# Designing an antibody Fv against a DUF2508 family protein

The target was a DUF2508 family protein from Eubacteriales.

Target sequence, whose residues carry no prefix: MKIKDAAPVQDSRKQQLLEDIARTKSALDRAYSNFENVIDPDLIDSSIYELQSIQMRYRFLLRQASLLEESS

Starting Fv, with heavy (H:) and light (L:) chains each numbered sequentially: VH: EVQLQQSGAELVKAGASVKLSCPASGLKIGIGSLHWVKQRPEQGLEWIGRILPAKGVTKFDPKFQGKATITADTSSNTAYLQLSSLTSEDTAVYYCARERNFDFNYWGQGTTLTVSS VL: DIQMTQSSSSFSVSLGDRVTITCKATEDINGILAWYQQKPGSAPRLLISGNFERQTGVPSRFSGSGSGKDYTLSITSLQTEDVATYYCQQNDSPPPTFGGGTKLEIK

Here is the predicted structure of the unmutated complex.
């Protein structure tokens, strides 16, 4: 099939979302671990902002996965 | 290994106050959210509130404002729930729980509070 | 606040049954839904994160589905150890809120 690459666009998008979710969860785990012992007030704030940023990306990816499930 | 080892059962007279503890091991409580949940006998789960221990900021369900106080001591790695002016309606199991990735992924074993007249 | 409703408070079930537990939100929660299992005398245990992700040690007979406001937890081939109360929870919009719970009982 000469158009196999085009035909499974939705399968490719789902697979990419699952990979992105997995990478984002790993980034969250690392951020929690890296900032676990932070004491300096500026570094505490920086850690919280970093966690929140990654959590927003994770929330976005979960929403995209939910929308893709609806259209299936 | 992450553990939230909650304090033991309490029997307290109506009108008094109680302070329940949730010491954590295997993680530092400073980063992230720690929540308290109430469960009355044969009832569902009620969210009480949460604390961000690194900042000391809290948020409560309106039903528990004035009833509940949540604190944390990052040096002892322990969170606390204080309940004031106890009534029979406060008889319940109280859980502490850690939030990660929008879920309560680890729960303490719960502390049973019984309020007597 | 987003309210979560589990329409059935209990089911009488038999071993080997397929069980479907439903959960409805008052607003779209964008798949940010968790399922917890609670056995008598124990704390709740996280089963499903983000509507579809089974946690470590959760058997493959458990699965989540749904979107928008309507979500389900399915248990295929019910086992003795699955007798428990199941709660859904949204945390898309603060405060986090739980469903009322659905208790499974063996006939």

All structures and binding effects described here were computed, not measured.

## 1. H:Ser33 to Tyr

H:Ser33, in CDR-H1, had no stable target contact. Its mutation to Tyr was predicted to favor binding, and this variant became the template, the design carried forward. The ring only grazed Gln52, but H:Ile31 gained packing against Ile48 and H:Arg100 a salt bridge to Asp29, suggesting an indirect benefit.

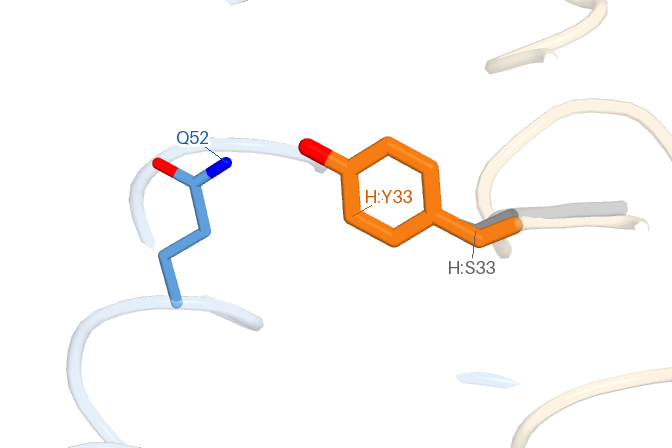
H:Ser33 to Tyr beside Gln52, with the old side chain gray, the new one orange and the target blue. The close-ups each come from a single predicted structure, whose polar contacts are dashed; the discussion ignores those that don't recur across predictions.

## 2. H:Ile31 to Leu, L:Ile32 to Thr, L:Phe52 to Asp, L:Asp92 to Asn

H:Ile31 lay against Tyr32, Phe35, Ile48 and Leu51; L:Ile32 against Arg59 and Leu62; and L:Phe52 against Leu18, Ile21 and Leu62. L:Asp92 formed a salt bridge with Arg59.

The variant was predicted to be a far worse binder than the template. No reliable pose emerged, though removing two hydrophobic side chains and a charge together was plausibly costly.

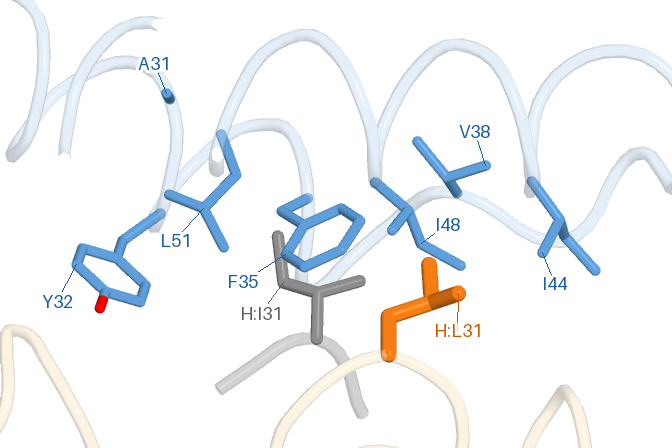
H:Ile31 to Leu, with Tyr32, Phe35, Ile48 and Leu51.

## 3. H:Glu99 to Leu, L:Phe52 to Met, L:Asp92 to Gln

H:Glu99 grazed Tyr32, L:Phe52 in CDR-L2 covered Leu18, Ile21 and Leu62, and L:Asp92 in CDR-L3 paired with Arg59. The mutations left the modelled hold on the target looser.

H:Leu99 still grazed Tyr32, while L:Met52 only brushed Leu18 and Ala65. L:Gln92 hydrogen-bonded to Arg59 without a salt bridge. Lost aromatic packing and charge pairing may both have mattered.

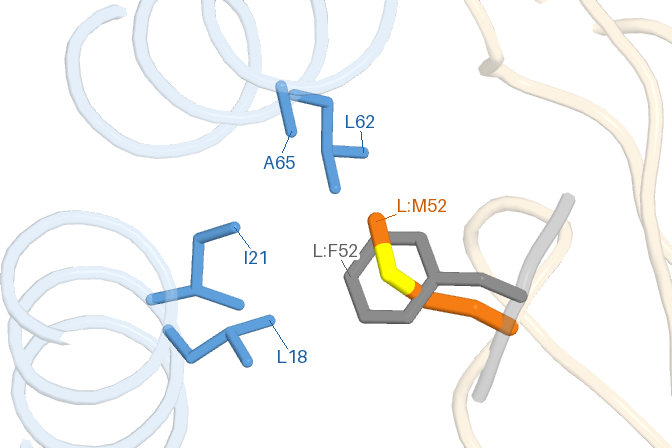
L:Phe52 to Met, with Leu18, Ile21, Leu62 and Ala65.

## 4. H:Ile31 to Met, H:Tyr33 to Glu, L:Asn30 to Arg, L:Ile32 to Tyr

H:Ile31 occupied the hydrophobic patch around Phe35, and H:Tyr33 grazed Gln52. In CDR-L1, L:Asn30 touched Arg63, and L:Ile32 touched Arg59 and Leu62. According to the model, the mutations greatly decreased binding.

The pose shifted. H:Met31 reached only Phe35 and Glu36, H:Glu33 had no stable contact, and L:Tyr32 traded Leu62 for Arg63. L:Arg30 sat near Arg63, probably adding repulsion to poorer packing.

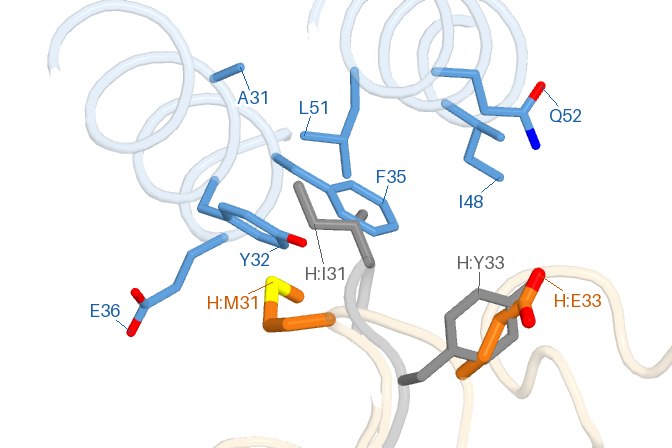
H:Ile31 to Met and H:Tyr33 to Glu, with Phe35, Glu36, Ile48 and Gln52.

## 5. H:Lys28 to Arg, H:Arg100 to Tyr, L:Asp92 to Glu

H:Lys28 rested on Glu36. H:Arg100, in CDR-H3, paired with Asp29 and touched Tyr32, while L:Asp92 paired with Arg59. The binder carrying these mutations was predicted to outperform the template and replaced it.

H:Arg28 hydrogen-bonded to the backbone of Phe35, Glu36 and Val38. H:Tyr100 packed against Leu28 and Tyr32 and hydrogen-bonded to Asp29, Gln55 and the Lys25 backbone. L:Glu92 kept the salt bridge. Arginine's several hydrogen-bond donors may have suited the helix end near Phe35, but no mutation was tested separately.

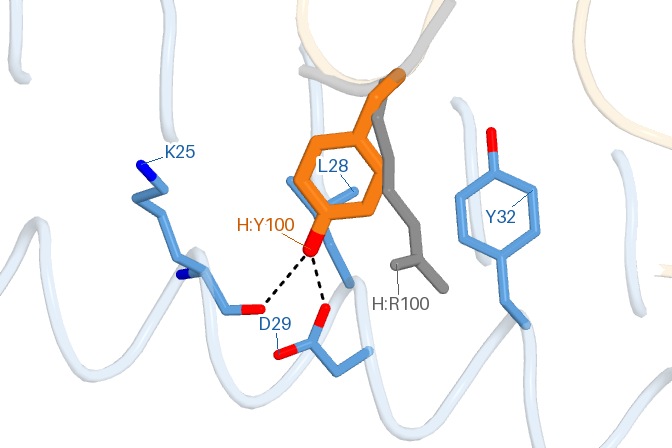
H:Arg100 to Tyr, with Lys25, Leu28, Asp29 and Tyr32.

## 6. H:Leu27 to Trp, H:Gly30 to Val, H:Gly32 to Asp, L:Gly31 to Ile

The old contacts were all slight: H:Leu27 with Glu36, H:Gly30 with Phe35, H:Gly32 with Tyr32 and Leu51, and L:Gly31 with Ser66. The predicted effect was strongly unfavorable.

H:Val30 reached Ile44 and L:Ile31 packed against Leu62 and Ser66, but H:Trp27 and H:Asp32 gained nothing. H:Arg28 and H:Tyr100 lost their hydrogen bonds to the Phe35 and Lys25 backbone, respectively. Replacing flexible glycines may have distorted CDR-H1.

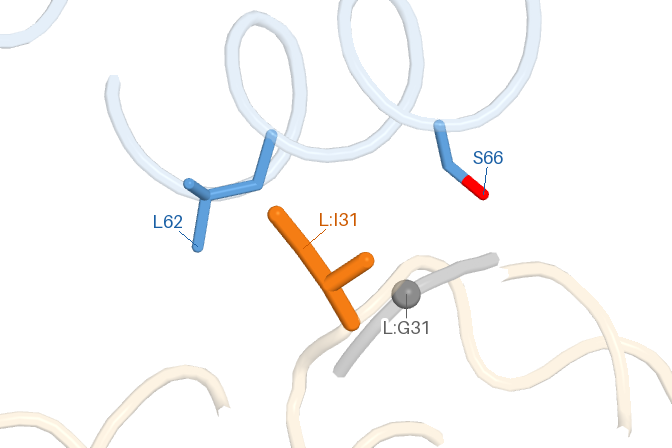
L:Gly31 to Ile, with Leu62 and Ser66.

## 7. H:Arg28 to Lys, H:Glu99 to Arg, L:Ile32 to Trp, L:Ser49 to Trp

H:Arg28 bonded to the backbone around Phe35, and L:Ile32 lay against Arg59 and Leu62. H:Glu99 grazed Tyr32, and the framework residue L:Ser49 grazed Tyr58.

This variant was a far worse predicted binder than the template. It could not be placed reliably, so crowding by the tryptophans was only a possible explanation.

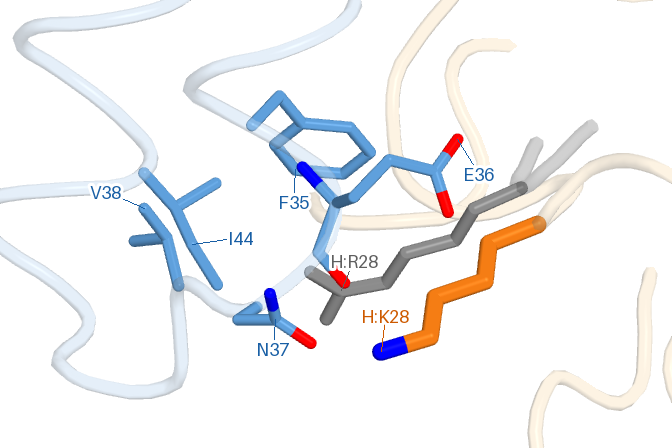
H:Arg28 to Lys, overlaid on the template's pose, with Phe35, Glu36 and Val38.

## 8. H:Ile31 to Glu

H:Ile31 nestled among Tyr32, Phe35, Ser47, Ile48 and Leu51. Mutating it alone left the computed hold much looser.

H:Glu31 abandoned that patch and lay against the like-charged Glu36, while H:Arg28 lost its contacts with Phe35. The site apparently needed a hydrophobic side chain, as burying a carboxylate is costly.

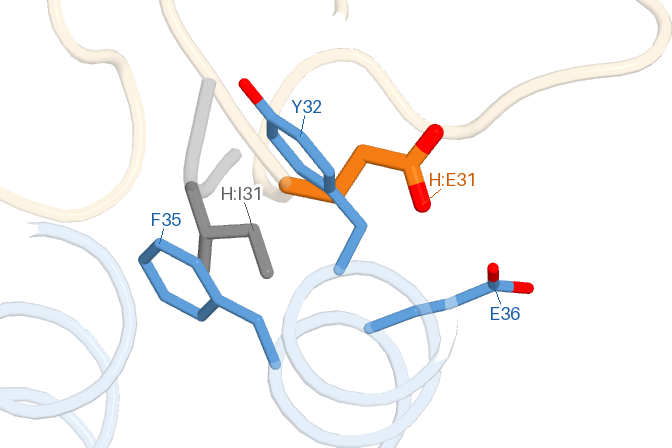
H:Ile31 to Glu, with the old binder overlaid on the new pose, beside Tyr32, Phe35 and Glu36.

## 9. H:Lys55 to Arg, H:Asp103 to Ala, L:Gly31 to Asn, L:Asn51 to Ala

H:Lys55, in CDR-H2, paired with Asp45 and touched Ile48. L:Gly31 grazed Ser66, and the other two had no stable contact. In the model, the mutations increased binding, and all four entered the template.

H:Arg55 kept the lysine's contacts and added a hydrogen bond to Tyr49. L:Asn31 packed against Leu62 and Ser66 and bonded to the Leu62 backbone. These additions plausibly helped, though the alanines, still without stable contacts, could have acted indirectly.

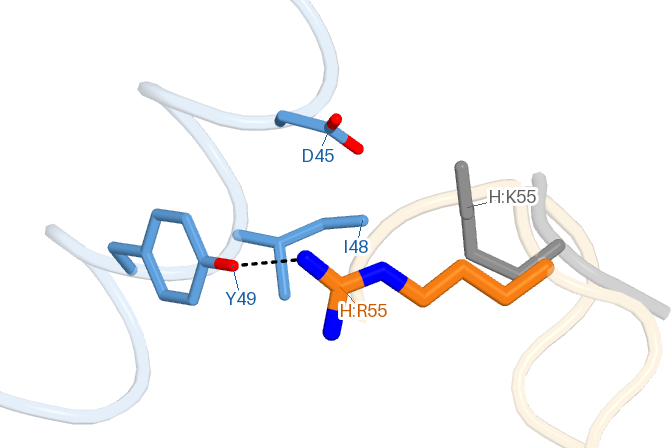
H:Lys55 to Arg, with Asp45, Ile48 and Tyr49.

## 10. L:Ser49 to Arg

L:Ser49 only brushed Tyr58. The binder carrying Arg here roughly matched the template in predicted binding and was not kept. L:Arg49 approached the like-charged Lys25, while the H:Asn101 backbone gained a hydrogen bond to Gln55, so small effects may have cancelled.

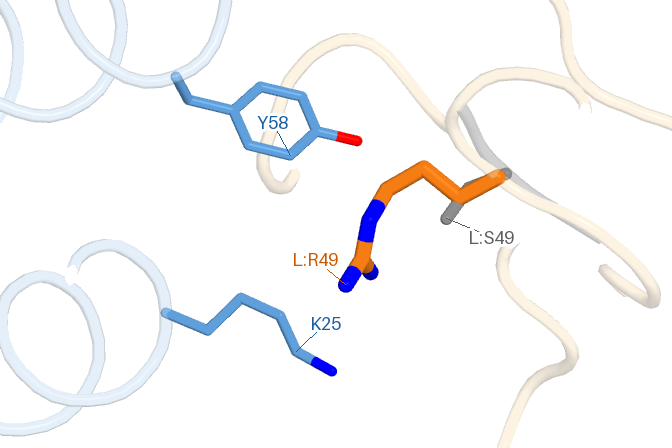
L:Ser49 to Arg, with Lys25 and Tyr58.

## 11. H:Leu27 to Phe, H:Arg98 to Lys, L:Gly50 to Met

H:Leu27 grazed Glu36, H:Arg98 rested on Tyr32, and L:Gly50 skimmed Tyr58 and Leu62. The computed effect on binding was very unfavorable.

H:Phe27 still grazed Glu36 and L:Met50 packed against Tyr58 and Leu62, but H:Lys98 lost Tyr32. Heavy-chain hydrogen bonds to Lys25, Phe35 and Tyr49 also disappeared, suggesting that the binder sat less snugly overall.

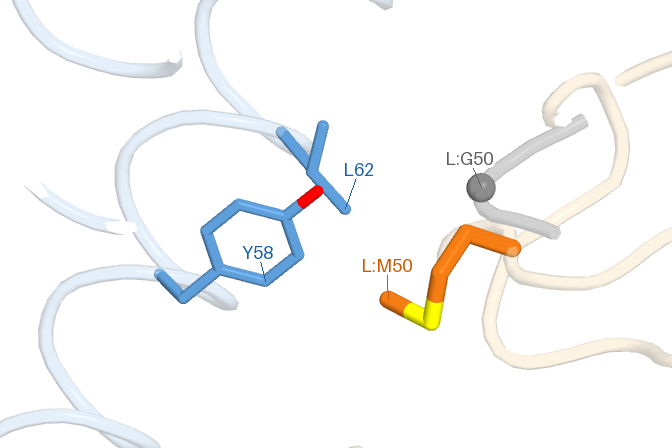
L:Gly50 to Met, with Tyr58 and Leu62.

## 12. H:Gly30 to Lys, H:Tyr33 to Ile, H:Asn101 to Ile, L:Asn30 to His

H:Gly30 brushed Phe35 and H:Tyr33 brushed Gln52. H:Asn101 lay against Leu28 and Tyr58, and L:Asn30 against Arg63. The variant was predicted to bind far worse than the template.

H:Lys30 reached Ile44, H:Ile101 added Lys25, L:His30 kept Arg63, and H:Ile33 had no stable contact. H:Arg28 and H:Ile31 both lost packing against Phe35, which may have outweighed the gains.

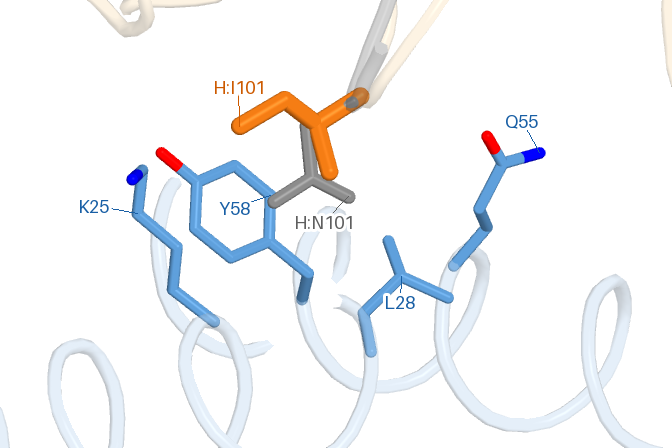
H:Asn101 to Ile, with Lys25, Leu28, Gln55 and Tyr58.

## 13. H:Gly30 to Ser, H:Ile31 to Ala, H:Tyr33 to Arg

H:Ile31 filled its hydrophobic patch, while H:Gly30 and H:Tyr33 skimmed Phe35 and Gln52, respectively. These CDR-H1 mutations left the predicted grip much looser.

H:Ala31 retained only Tyr32 and Phe35, H:Ser30 and H:Arg33 made glancing contacts, and H:Arg55 lost Asp45 and Ile48. Alanine was probably too short to span the patch, although its effect was not isolated.

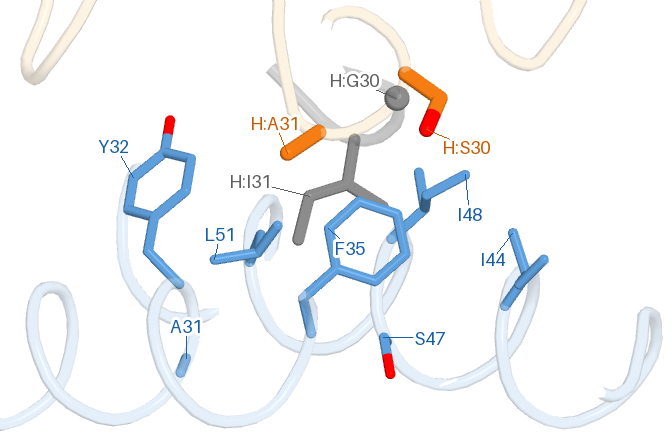
H:Ile31 to Ala and H:Gly30 to Ser, with Tyr32, Phe35, Ile48 and Leu51.

## 14. H:Tyr100 to Asp

H:Tyr100 packed against Leu28, Asp29 and Tyr32 and hydrogen-bonded to Asp29 and the Lys25 backbone. According to the model, the mutation left binding about the same, and the template kept Tyr.

H:Asp100 still touched Tyr32, and its backbone bonded to Tyr32 and Gln55. The H:Glu99 backbone also bonded to Tyr32, while L:Glu53 lost its salt bridge to Lys25. The new bonds may have offset the losses.

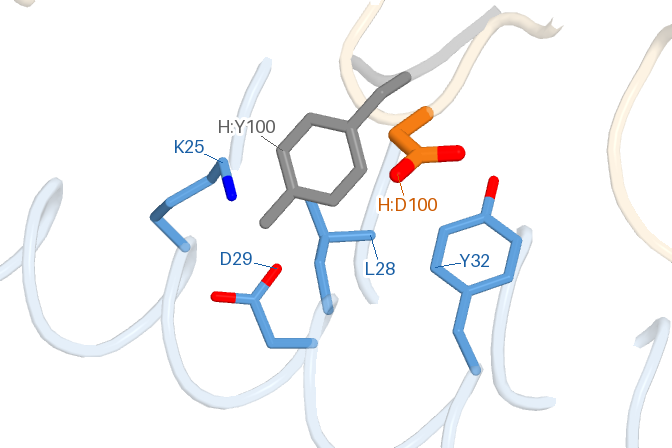
H:Tyr100 to Asp, with Lys25, Leu28, Asp29 and Tyr32.

## 15. H:Ala54 to Leu, H:Arg98 to Met, H:Tyr100 to Phe, L:Glu92 to Tyr

H:Ala54 grazed Ile44 and Ile48, H:Arg98 touched Tyr32, H:Tyr100 bonded to Lys25 and Asp29, and L:Glu92 paired with Arg59. The binder carrying these mutations was predicted to fall far short of the template.

No dependable pose was available to explain this, though removing the acid opposite Arg59 may have contributed.

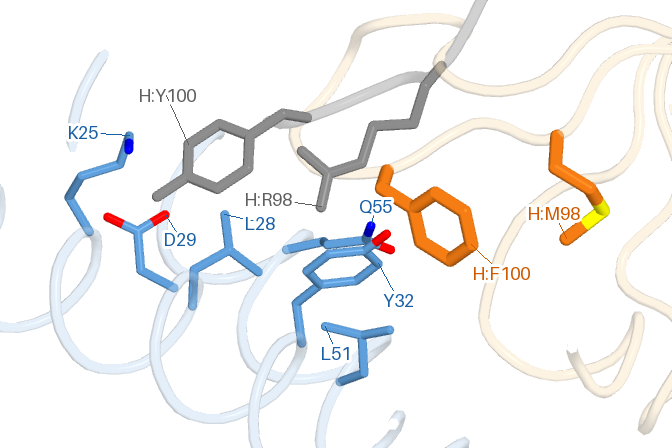
H:Tyr100 to Phe and H:Arg98 to Met, with Lys25, Leu28, Asp29 and Tyr32.

## 16. H:Arg28 to Asn, H:Ile31 to Phe, H:Leu52 to Phe

H:Arg28 bonded to the backbone of Phe35 and Val38, H:Ile31 filled the neighboring patch, and H:Leu52 brushed Ile48 and Gln52. The predicted effect was unfavorable.

H:Phe31 covered much of the patch, trading Tyr32 for Ile44, and H:Phe52 packed against Ile48. The shorter H:Asn28 merely grazed Glu36 and Val38, so the missing backbone bonds were a likely cost.

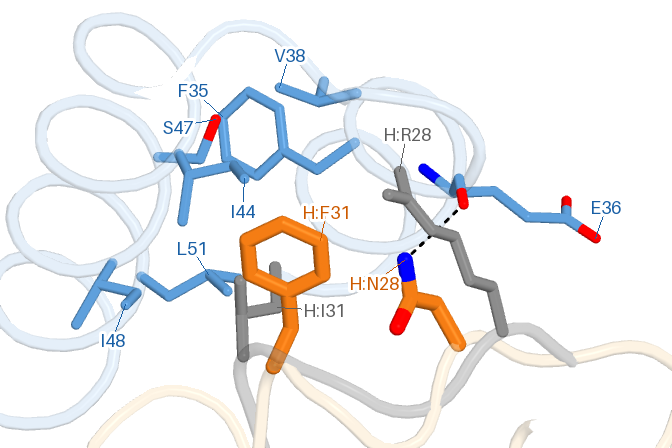
H:Ile31 to Phe and H:Arg28 to Asn, with Phe35, Val38, Ile44 and Ile48.

## 17. H:Arg28 to Trp, H:Asn101 to Val, L:Asn30 to Glu, L:Ile32 to Phe

H:Arg28 held the Phe35 and Val38 backbone, and H:Asn101 touched Leu28 and Tyr58. L:Asn30 lay against Arg63, and L:Ile32 against Arg59 and Leu62. The variant was modelled as a far worse binder than the template.

L:Glu30 gained a salt bridge to Arg63, which L:Phe32 also reached. However, H:Trp28 packed against Asn37, Val38 and Ile44 without arginine's hydrogen bonds, H:Val101 lost Leu28, and bonds to Tyr49 and Leu62 vanished. Those losses probably dominated.

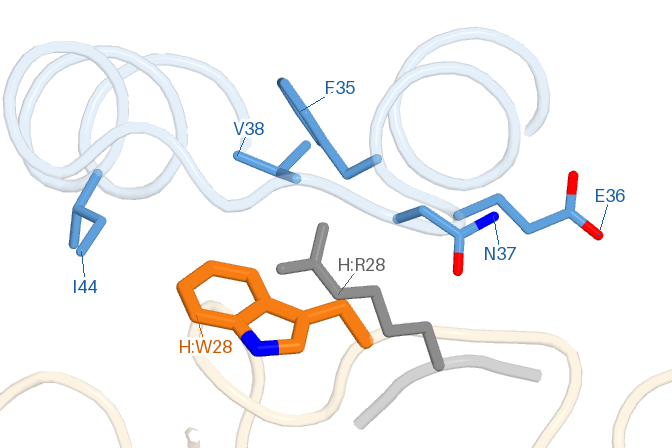
H:Arg28 to Trp, with Phe35, Asn37, Val38 and Ile44.

## What this target wants from a binder

Variant 9 was the best design, predicted to bind far better than the start, with a confidently modelled interface. It carried the mutations to H:Arg28, H:Tyr33, H:Arg55, H:Tyr100, H:Ala103, L:Asn31, L:Ala51 and L:Glu92.

Final sequence: VH: EVQLQQSGAELVKAGASVKLSCPASGLRIGIGYLHWVKQRPEQGLEWIGRILPARGVTKFDPKFQGKATITADTSSNTAYLQLSSLTSEDTAVYYCAREYNFAFNYWGQGTTLTVSS VL: DIQMTQSSSSFSVSLGDRVTITCKATEDINNILAWYQQKPGSAPRLLISGAFERQTGVPSRFSGSGSGKDYTLSITSLQTEDVATYYCQQNESPPPTFGGGTKLEIK

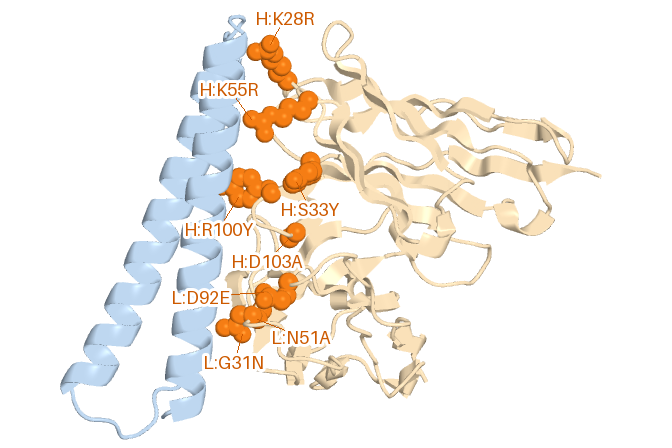
The final complex, with the target pale blue, the binder pale orange and the mutated side chains as orange spheres.

On the heavy chain, the predictions favored hydrophobic H:Ile31 against Tyr32, Phe35, Ile48 and Leu51. They also favored long hydrogen-bond donors: H:Arg28 at the Phe35 and Val38 backbone, and H:Arg55 at Asp45 and Tyr49. H:Tyr33 helped despite little direct contact. In CDR-H3, H:Arg98, H:Tyr100, H:Asn101 and the never-mutated H:Phe102 covered the surface around Tyr32 and Tyr58, although Asp served about as well as H:Tyr100.

On the light chain, the favored design had hydrophobic L:Ile32 and L:Phe52 around Leu62, polar L:Asn31 at that residue's backbone, and the acids L:Glu53 and L:Glu92 opposite Lys25 and Arg59.

The clearest predicted liability was an acid in place of H:Ile31. Variants that replaced H:Arg28 or the CDR-H1 glycines H:Gly30 and H:Gly32, enlarged L:Ile32, or removed the acid facing Arg59 also fared poorly. Those mutations came in groups, so their individual costs remained uncertain. Overall, the predictions favored adding contacts while preserving the packing around Phe35 and the salt bridge to Arg59.